# Designing a minibinder for the sheet edge of a transthyretin-like protein

The edge of a β-sheet poses a two-part chemical problem. Its exposed backbone needs hydrogen-bond partners in register, while the adjoining face mixes threonine hydroxyls with hydrocarbon, so a binder must cover greasy patches without stranding polar groups. Here the sheet belongs to a transthyretin-like protein from Thalassophryne amazonica, and the binder has 65 residues.

Target sequence: MVRTRNVFILQDAHGDPDTHCPLTVKILDAVKGTPAASVALKVSRKGADGEWTQITKGVTDTTGEVHNLVTEEAFTTGVYRVWFDTKTYWKNAGSTPFYEGADVVFEAHAEGHRHYTIALLISPFSYTTTTLFYETQH

Starting binder: SIEELIIEFHAKYSNGIEMSLRIDFNKGTIIFKANKPITLEDFEFFLKGFKEDLKYHIKEIEKYL

A model of the two together, with the target as the first chain:
Amino acid sequence: MVRTRNVFILQDAHGDPDTHCPLTVKILDAVKGTPAASVALKVSRKGADGEWTQITKGVTDTTGEVHNLVTEEAFTTGVYRVWFDTKTYWKNAGSTPFYEGADVVFEAHAEGHRHYTIALLISPFSYTTTTLFYETQH
Amino acid sequence: SIEELIIEFHAKYSNGIEMSLRIDFNKGTIIFKANKPITLEDFEFFLKGFKEDLKYHIKEIEKYL
Repeated sequence: MVRTRNVFILQDAHGDPDTHCPLTVKILDAVKGTPAASVALKVSRKGADGEWTQITKGVTDTTGEVHNLVTEEAFTTGVYRVWFDTKTYWKNAGSTPFYEGADVVFEAHAEGHRHYTIALLISPFSYTTTTLFYETQH
Repeated sequence: SIEELIIEFHAKYSNGIEMSLRIDFNKGTIIFKANKPITLEDFEFFLKGFKEDLKYHIKEIEKYL
């Protein structure tokens, strides 16, 4: 069996922090086949007036993720938008991208404490998003 | 274990084609949408993207198995 122990050595203690994150993201560079690091992102929630209010922001690490992006307390029932600055990523990589950015809009429900996992696969001229909505049982 | 699962995949391409796939394992439904007519080649490319995205989601789900 081949497992990469070093990627989780610091997190194998009790209380894995990612198991308590209601919203996780993973960004992949489709050209290189690697995680997309240093991609800025913003998470916004739709207010009663229909306007987007930013609740947090982050920048992806070398694994293409932002750890501890939001807390369960902050992630209440509502409509959310996650915007990714993919244009800056491609410009820094020397490519001319087609899109100004990528976004994912979804409705979160606090009942059941569902997990939301967004995978974003980017290229200069296309992108895909996959969102999983799931509930775990222990 | 995973009790409930919904997968929602969206693809946007520079030629203006947008496709989506929603799989609701709770209801047992699959819904595919495209914003304009597509070719088989467009659909195949869409599925390849879905396959790559799924590989990462499978790794996330494996944490709970």

The binder's first strand runs antiparallel to the target's strand from Ser126 to Tyr134, and its helix lies across target Thr117, Ala119, Thr130 and Leu132. All structures and effects on binding are computed, and none has been tested experimentally. Mutated residues are always the binder's, and the residues they touch are the target's.

## 1. Ile2Ser/Tyr56Asn

Ile2, in the binder's N-terminal loop, rests on Tyr134, and Tyr56, in the helix, lies against Lys26. With both replaced, the complex is predicted to form less readily, so the starting design stays. The model gives no reliable placement for the variant. Small polar side chains probably offer too little packing surface, though either mutation could be responsible.

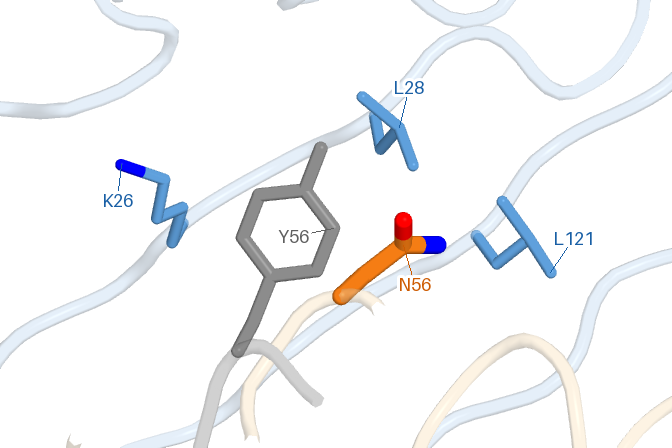
Tyr56Asn near target Lys26, Leu28 and Leu121, with the old side chain gray, the new one orange and target residues blue. Dashes in these pictures mark polar contacts in a single prediction; a bond that most other predictions lack is treated as absent in the text.

## 2. Asp53Tyr/Ile61Ser

In the helix, Asp53 hydrogen-bonds to Thr128 and Thr130, while Ile61 touches Leu132. This variant should bind less avidly than the starting design and is dropped. Its position on the target is uncertain. Tyrosine may be too bulky for the threonine site, and serine would cover little of the leucine.

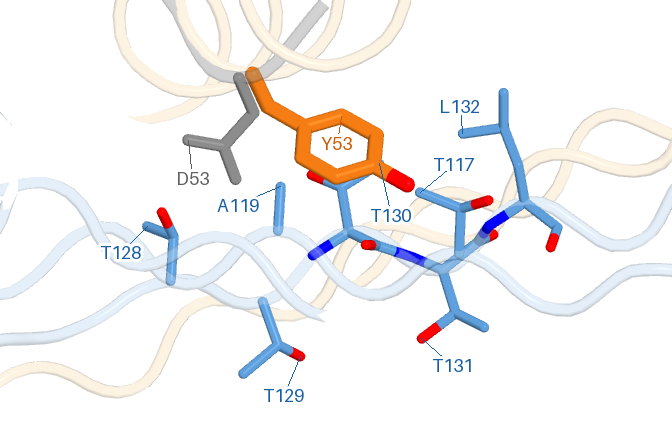
Asp53Tyr laid onto the earlier pose, near target Ala119, Thr128 and Thr130.

## 3. Glu4Lys/Tyr56Phe

Loop residue Glu4 forms a salt bridge with Arg114 and pairs its backbone with Glu135, whose negative charge lies close to its own. Tyr56 leans on Lys26. The two mutations are expected to improve binding, and both are carried forward.

Lys4 now makes a salt bridge with Glu135 and a backbone hydrogen bond to His113. Phe56 reaches Leu28 and Ala119 as well as Lys26. Binder Ile6 gains contact with His113, while Ile61 leaves Leu132. Turning a repulsion into an attraction and fitting a nonpolar ring to a nonpolar patch could each help.

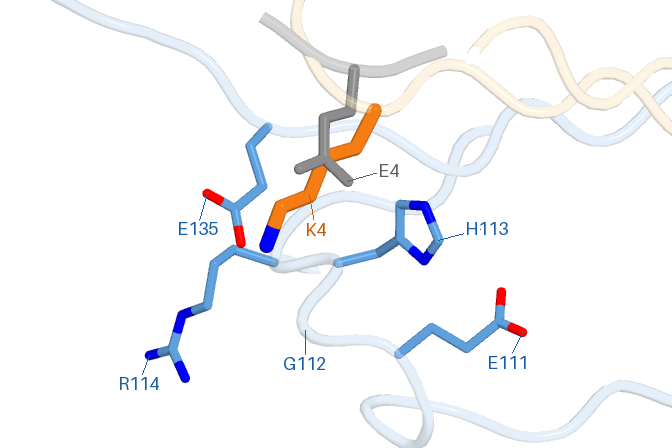
Glu4Lys near target Glu111, His113, Arg114 and Glu135.

## 4. Glu3Tyr/Ile7Arg

Glu3 pairs its backbone with Glu135 and hydrogen-bonds to Gln137. Ile7, in the binder's strand, sits against Leu132. With these mutations, predicted affinity falls sharply, and neither is kept. No dependable complex emerges. Putting a charge against leucine is a plausible cause, but the tyrosine may contribute.

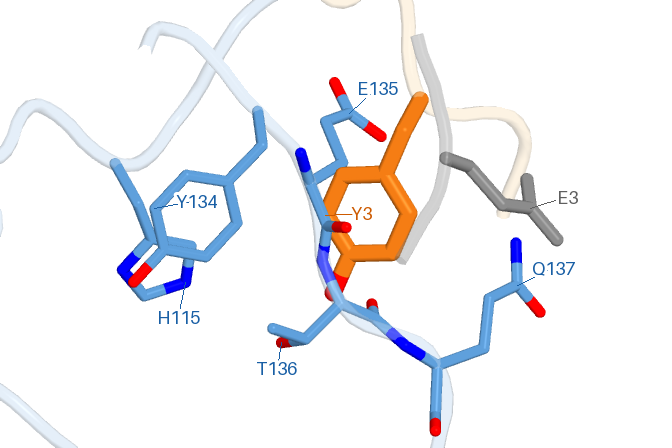
Glu3Tyr laid onto the earlier pose, near target Tyr134, Glu135 and Gln137.

## 5. Asp53Asn

Asp53 still hydrogen-bonds to Thr128 and Thr130. If it becomes asparagine, the complex is predicted to form about as readily, and the mutation is not adopted. The amide keeps both bonds and touches Leu121, and binder Ile61 returns to Leu132. The threonines apparently accept a neutral partner of the same size.

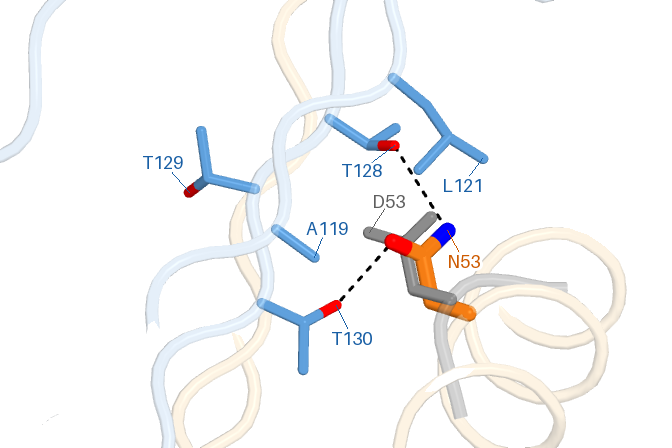
Asp53Asn among target Ala119, Leu121, Thr128 and Thr130.

## 6. Ile6Gln/His57Leu

Ile6 pairs its backbone with Phe133 and covers that ring and His113. His57, in the helix, hydrogen-bonds to Thr117 and the backbone of Thr130 while touching Ala119 and Leu132. The variant should bind far less avidly than the best design so far and is discarded. The model cannot place it with confidence. Leucine cannot make histidine's hydrogen bonds, and glutamine is probably a poorer cover for an aromatic ring.

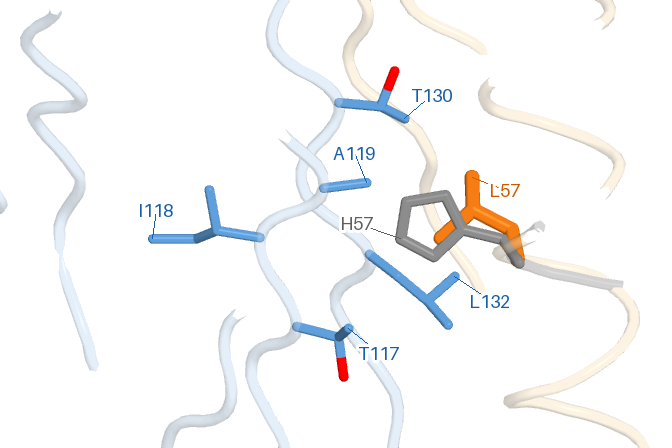
His57Leu among target Thr117, Ala119, Thr130 and Leu132.

## 7. Ser1Glu/Ala11Lys

Ser1 makes a backbone hydrogen bond with Gln137, and strand residue Ala11 just grazes Tyr127 and Thr128. These mutations are expected to weaken binding greatly and are left behind. The binding geometry becomes uncertain, which the modest original contacts hardly explain. Position 11 may lack room for a long, charged side chain.

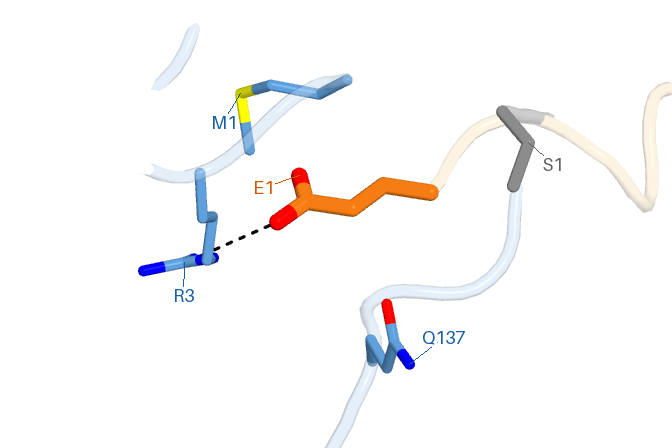
Ser1Glu near target Met1, Arg3 and Gln137.

## 8. Ile7Glu/Tyr64Lys

Ile7 contacts Leu132, and Tyr64, at the end of the helix, lies on Tyr134 and Thr136. With both made charged, modelled affinity drops steeply, and the variant is set aside without a trustworthy structure. Position 7 has now fared badly with either charge, which suggests that Leu132 needs a nonpolar neighbor, although a second mutation was present each time.

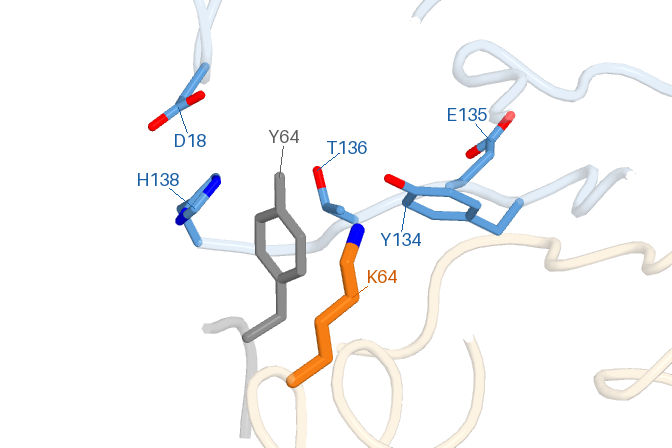
Tyr64Lys laid onto the earlier pose, near target Tyr134, Glu135 and Thr136.

## 9. Ile2Lys/His57Tyr

Ile2 lies against Tyr134, and His57 bridges Thr117 and Thr130. After these substitutions, the complex is predicted to form much less readily, so neither is retained. Its arrangement is unresolved. Tyrosine can hydrogen-bond, but its longer reach may not suit the space that histidine fills. Losing isoleucine's packing could also matter, as in the first variant.

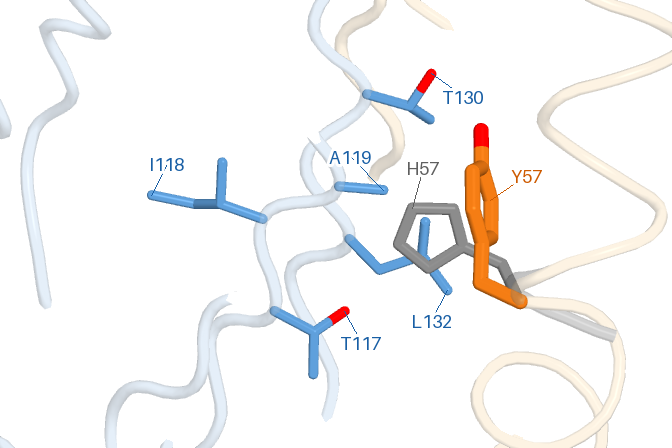
His57Tyr laid onto the earlier pose, among target Thr117, Ala119, Thr130 and Leu132.

## 10. Glu8Asp/Phe9His

Midway along the binder's strand, Glu8 pairs its backbone with Thr131, and Phe9 lies over Thr128 and Thr130. This variant should bind more avidly and becomes the best design so far.

Asp8 preserves the backbone pairing. His9 still covers Thr128 and adds hydrogen bonds to Thr130 and the backbone of Thr129. A ring with polar nitrogens plausibly suits threonines better than pure hydrocarbon does, though the histidine is not tested alone.

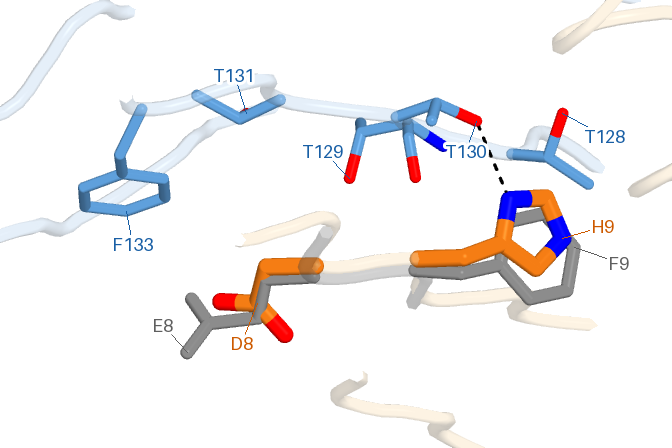
Phe9His and Glu8Asp alongside target Thr128, Thr129, Thr130, Thr131 and Phe133.

## 11. His9Asp/Ser14Leu

His9 engages the threonine cluster. Ser14, just past the binder's strand, touches Phe98 and Phe125 and bonds to the latter's backbone through both its main chain and its hydroxyl. The pair is expected to weaken binding severely and is rejected. No convincing docking remains. Aspartate lacks the ring shared by phenylalanine and histidine, and leucine adds bulk while removing a hydroxyl; either could be costly.

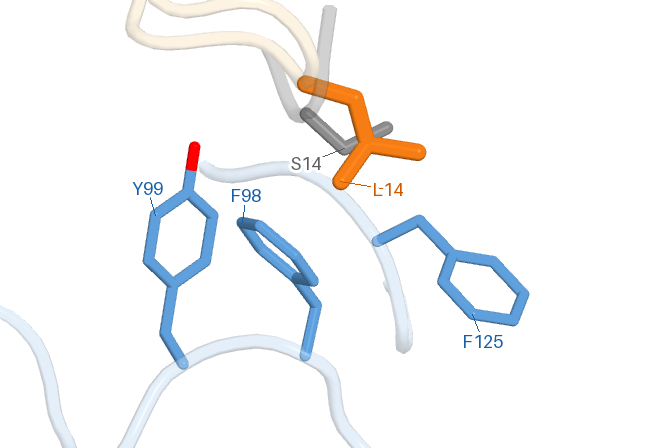
Ser14Leu beside target Phe98, Tyr99 and Phe125.

## 12. Lys4Tyr/Lys63Ile

Lys4 holds the salt bridge to Glu135 and the backbone bond to His113, while helix residue Lys63 has no consistent partner. With these mutations, predicted affinity falls a long way, and both lysines stay.

The binder shifts. Tyr4 only brushes Leu132 and Phe133, and binder Ile63 and Phe25 meet the target's Phe8. Binder Ile6 loses His113, and binder Lys27 loses a salt bridge to Glu111. Removing a charged anchor while adding a greasy spot elsewhere may encourage this different placement.

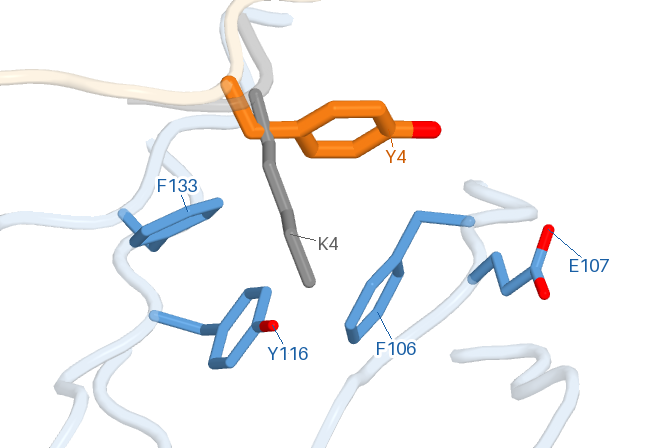
Lys4Tyr with the old binder laid onto the new pose, near target Phe106, Glu107, Tyr116 and Phe133.

## 13. Glu62Ala

Glu62, late in the helix, makes no lasting contact with the target. With alanine there, the complex is predicted to form about as readily, and the mutation is not taken up. Alanine finds no partner either, consistent with a position outside the interface.

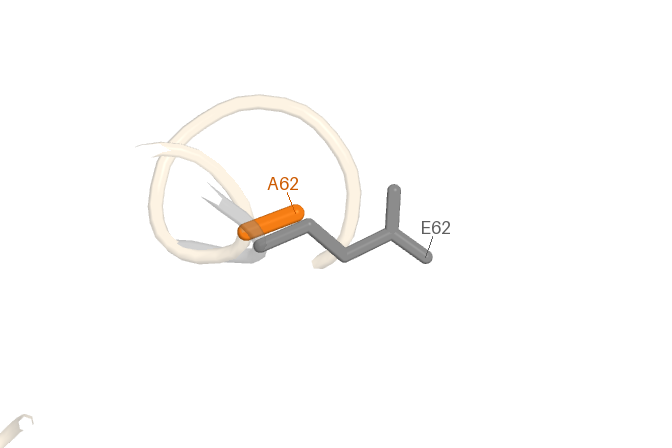
Glu62Ala, with no target residue close enough to draw.

## 14. Asp53Asn

Asp53 bonds to Thr128 and Thr130 as before, but the binder now carries Asp8 and His9. In this setting the asparagine variant should bind more avidly, and it becomes the best design so far.

Asn53 hydrogen-bonds to the backbones of Ala119 and Thr128 and to Thr130. Elsewhere, binder Phe50 meets Thr130, Glu52 meets Leu121, and Lys4 bonds to the backbone of Glu111. An amide can donate hydrogen bonds, which a carboxylate cannot. Since the same mutation was neutral in variant 5, its benefit seems to depend on its surroundings, perhaps on His9, which shares Thr130.

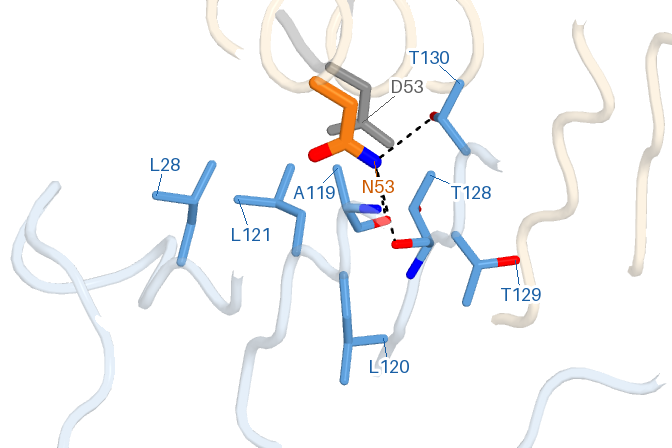
Asp53Asn among target Ala119, Leu121, Thr128 and Thr130.

## 15. Glu3Leu/Asp8Glu

Glu3 pairs its backbone with Glu135, close to that residue's like charge, and touches Gln137. Asp8 pairs with Thr131 and touches Phe133. These mutations are expected to leave binding essentially unchanged and are not kept. Both backbone pairings survive, and Leu3 rests on Glu135 and Gln137, while binder Lys27 loses its salt bridge to Glu111. These positions seem to work mainly through the backbone, which also points toward His9 as the useful change in variant 10.

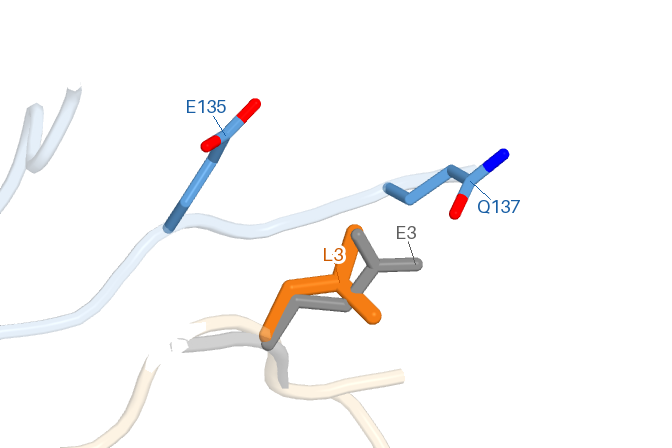
Glu3Leu beside target Glu135 and Gln137.

## 16. Phe45Asn

Phe45 lies in the helix without a regular target contact. With asparagine introduced, predicted affinity holds steady, and the phenylalanine stays. Asn45 also stands clear of the target, which probably accounts for the indifference.

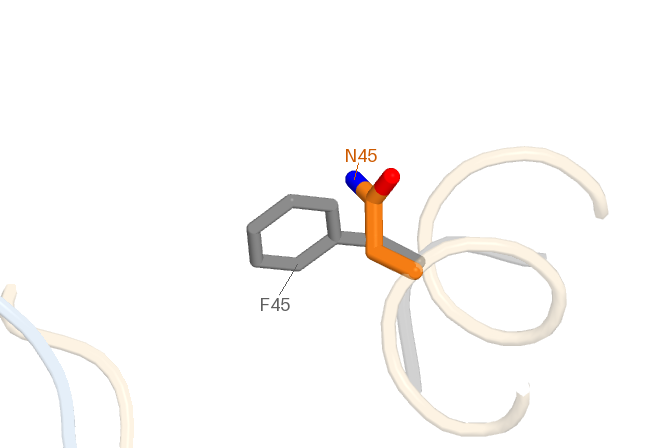
Phe45Asn, with no target residue near enough to show.

## 17. Glu52Ile/Leu65Gln

Glu52 lies against Leu121, and the C-terminal Leu65 has no settled partner. With both mutated, the complex is predicted to form more readily, and both changes are carried forward.

Ile52 keeps the Leu121 contact, Gln65 stays off the target, and binder Lys4 gives up its bond to Glu111. Matching leucine with hydrocarbon in place of a carboxylate is the likelier explanation, although the two mutations are not separated.

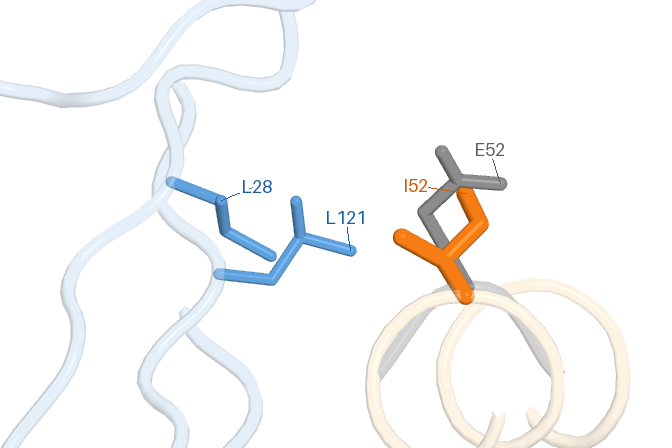
Glu52Ile beside target Leu28 and Leu121.

## 18. Ser1Tyr/Tyr13Gln

Ser1 hydrogen-bonds to Gln137 through its backbone and side chain. Tyr13, ending the binder's strand, makes a backbone bond to Tyr99 and touches Ser126. The variant should bind far less avidly than the best design so far and is dropped.

Tyr1 keeps the backbone bond and rests on Gln137 but lacks serine's extra bond. Gln13 retains tyrosine's contacts, and binder Phe56 slips off Ala119. These small differences do not explain so large a loss.

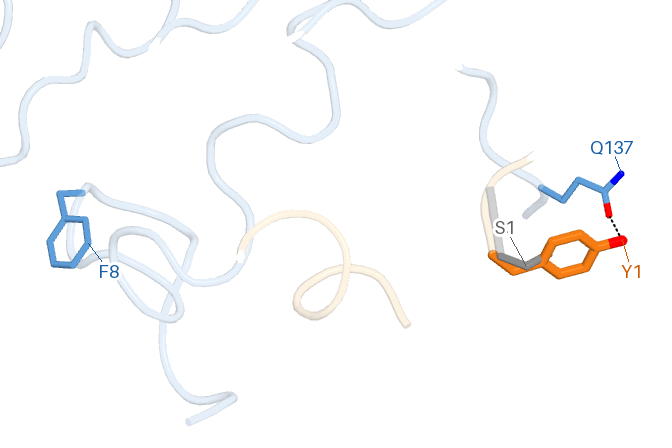
Ser1Tyr near target Phe8 and Gln137.

## 19. Ser14Pro

Ser14 sits against Phe98 and Phe125, pairing its backbone with the latter. Proline is expected to weaken binding and is not adopted. It still touches both rings, but the backbone hydrogen bond disappears. Proline has no amide hydrogen and restricts the chain's geometry, so it probably frays this end of the strand pairing.

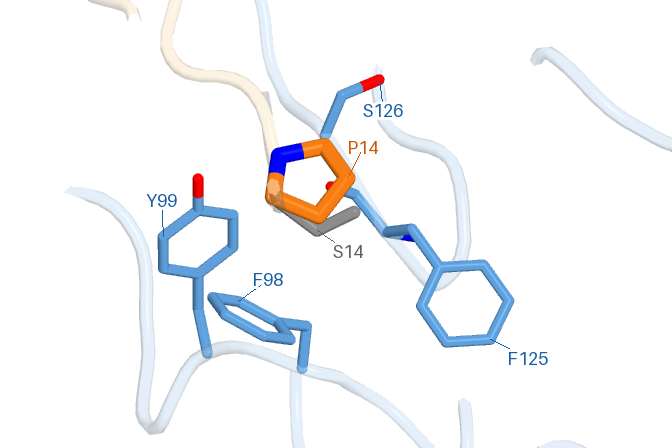
Ser14Pro near target Phe98, Tyr99, Phe125 and Ser126.

## The resulting design

The best design overall is variant 17, carrying Glu4Lys/Glu8Asp/Phe9His/Glu52Ile/Asp53Asn/Tyr56Phe/Leu65Gln. It is predicted to bind far better than the starting design, and its interface is modelled with confidence.

Final binder: SIEKLIIDHHAKYSNGIEMSLRIDFNKGTIIFKANKPITLEDFEFFLKGFKINLKFHIKEIEKYQ

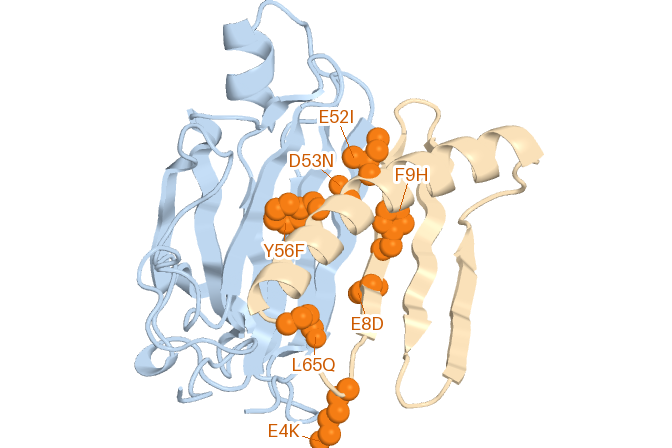
The final complex, with the target pale blue, the binder pale orange and the side chains that differ from the start as orange spheres.

## What this target wants from a binder

The predictions favor continuous backbone pairing, with binder positions 6, 8, 10, 12 and 14 meeting target Phe133, Thr131, Thr129, Tyr127 and Phe125. Serine suits position 14, and proline there is best avoided.

Around target Thr117, Thr128 and Thr130, they favor compact, neutral side chains that hydrogen-bond: histidine at binder positions 9 and 57, with asparagine at 53. Around the rest of the face they favor nonpolar packing, with binder Ile52 on target Leu121, Phe56 on Lys26 and Ala119, Ile7 and Ile61 on Leu132, Ile6 on Phe133, and Ile2 on Tyr134. Lysine at binder position 4 complements target Glu135.

The changes to avoid are charge at binder position 7, a long side chain at 11, tyrosine at 53 or 57, and polar replacements for the packing residues. These cautions are tentative because they rest on paired mutations. Binder positions 45 and 62 appear tolerant, as do 3 and 8 for the modest range tried with their backbone pairing intact.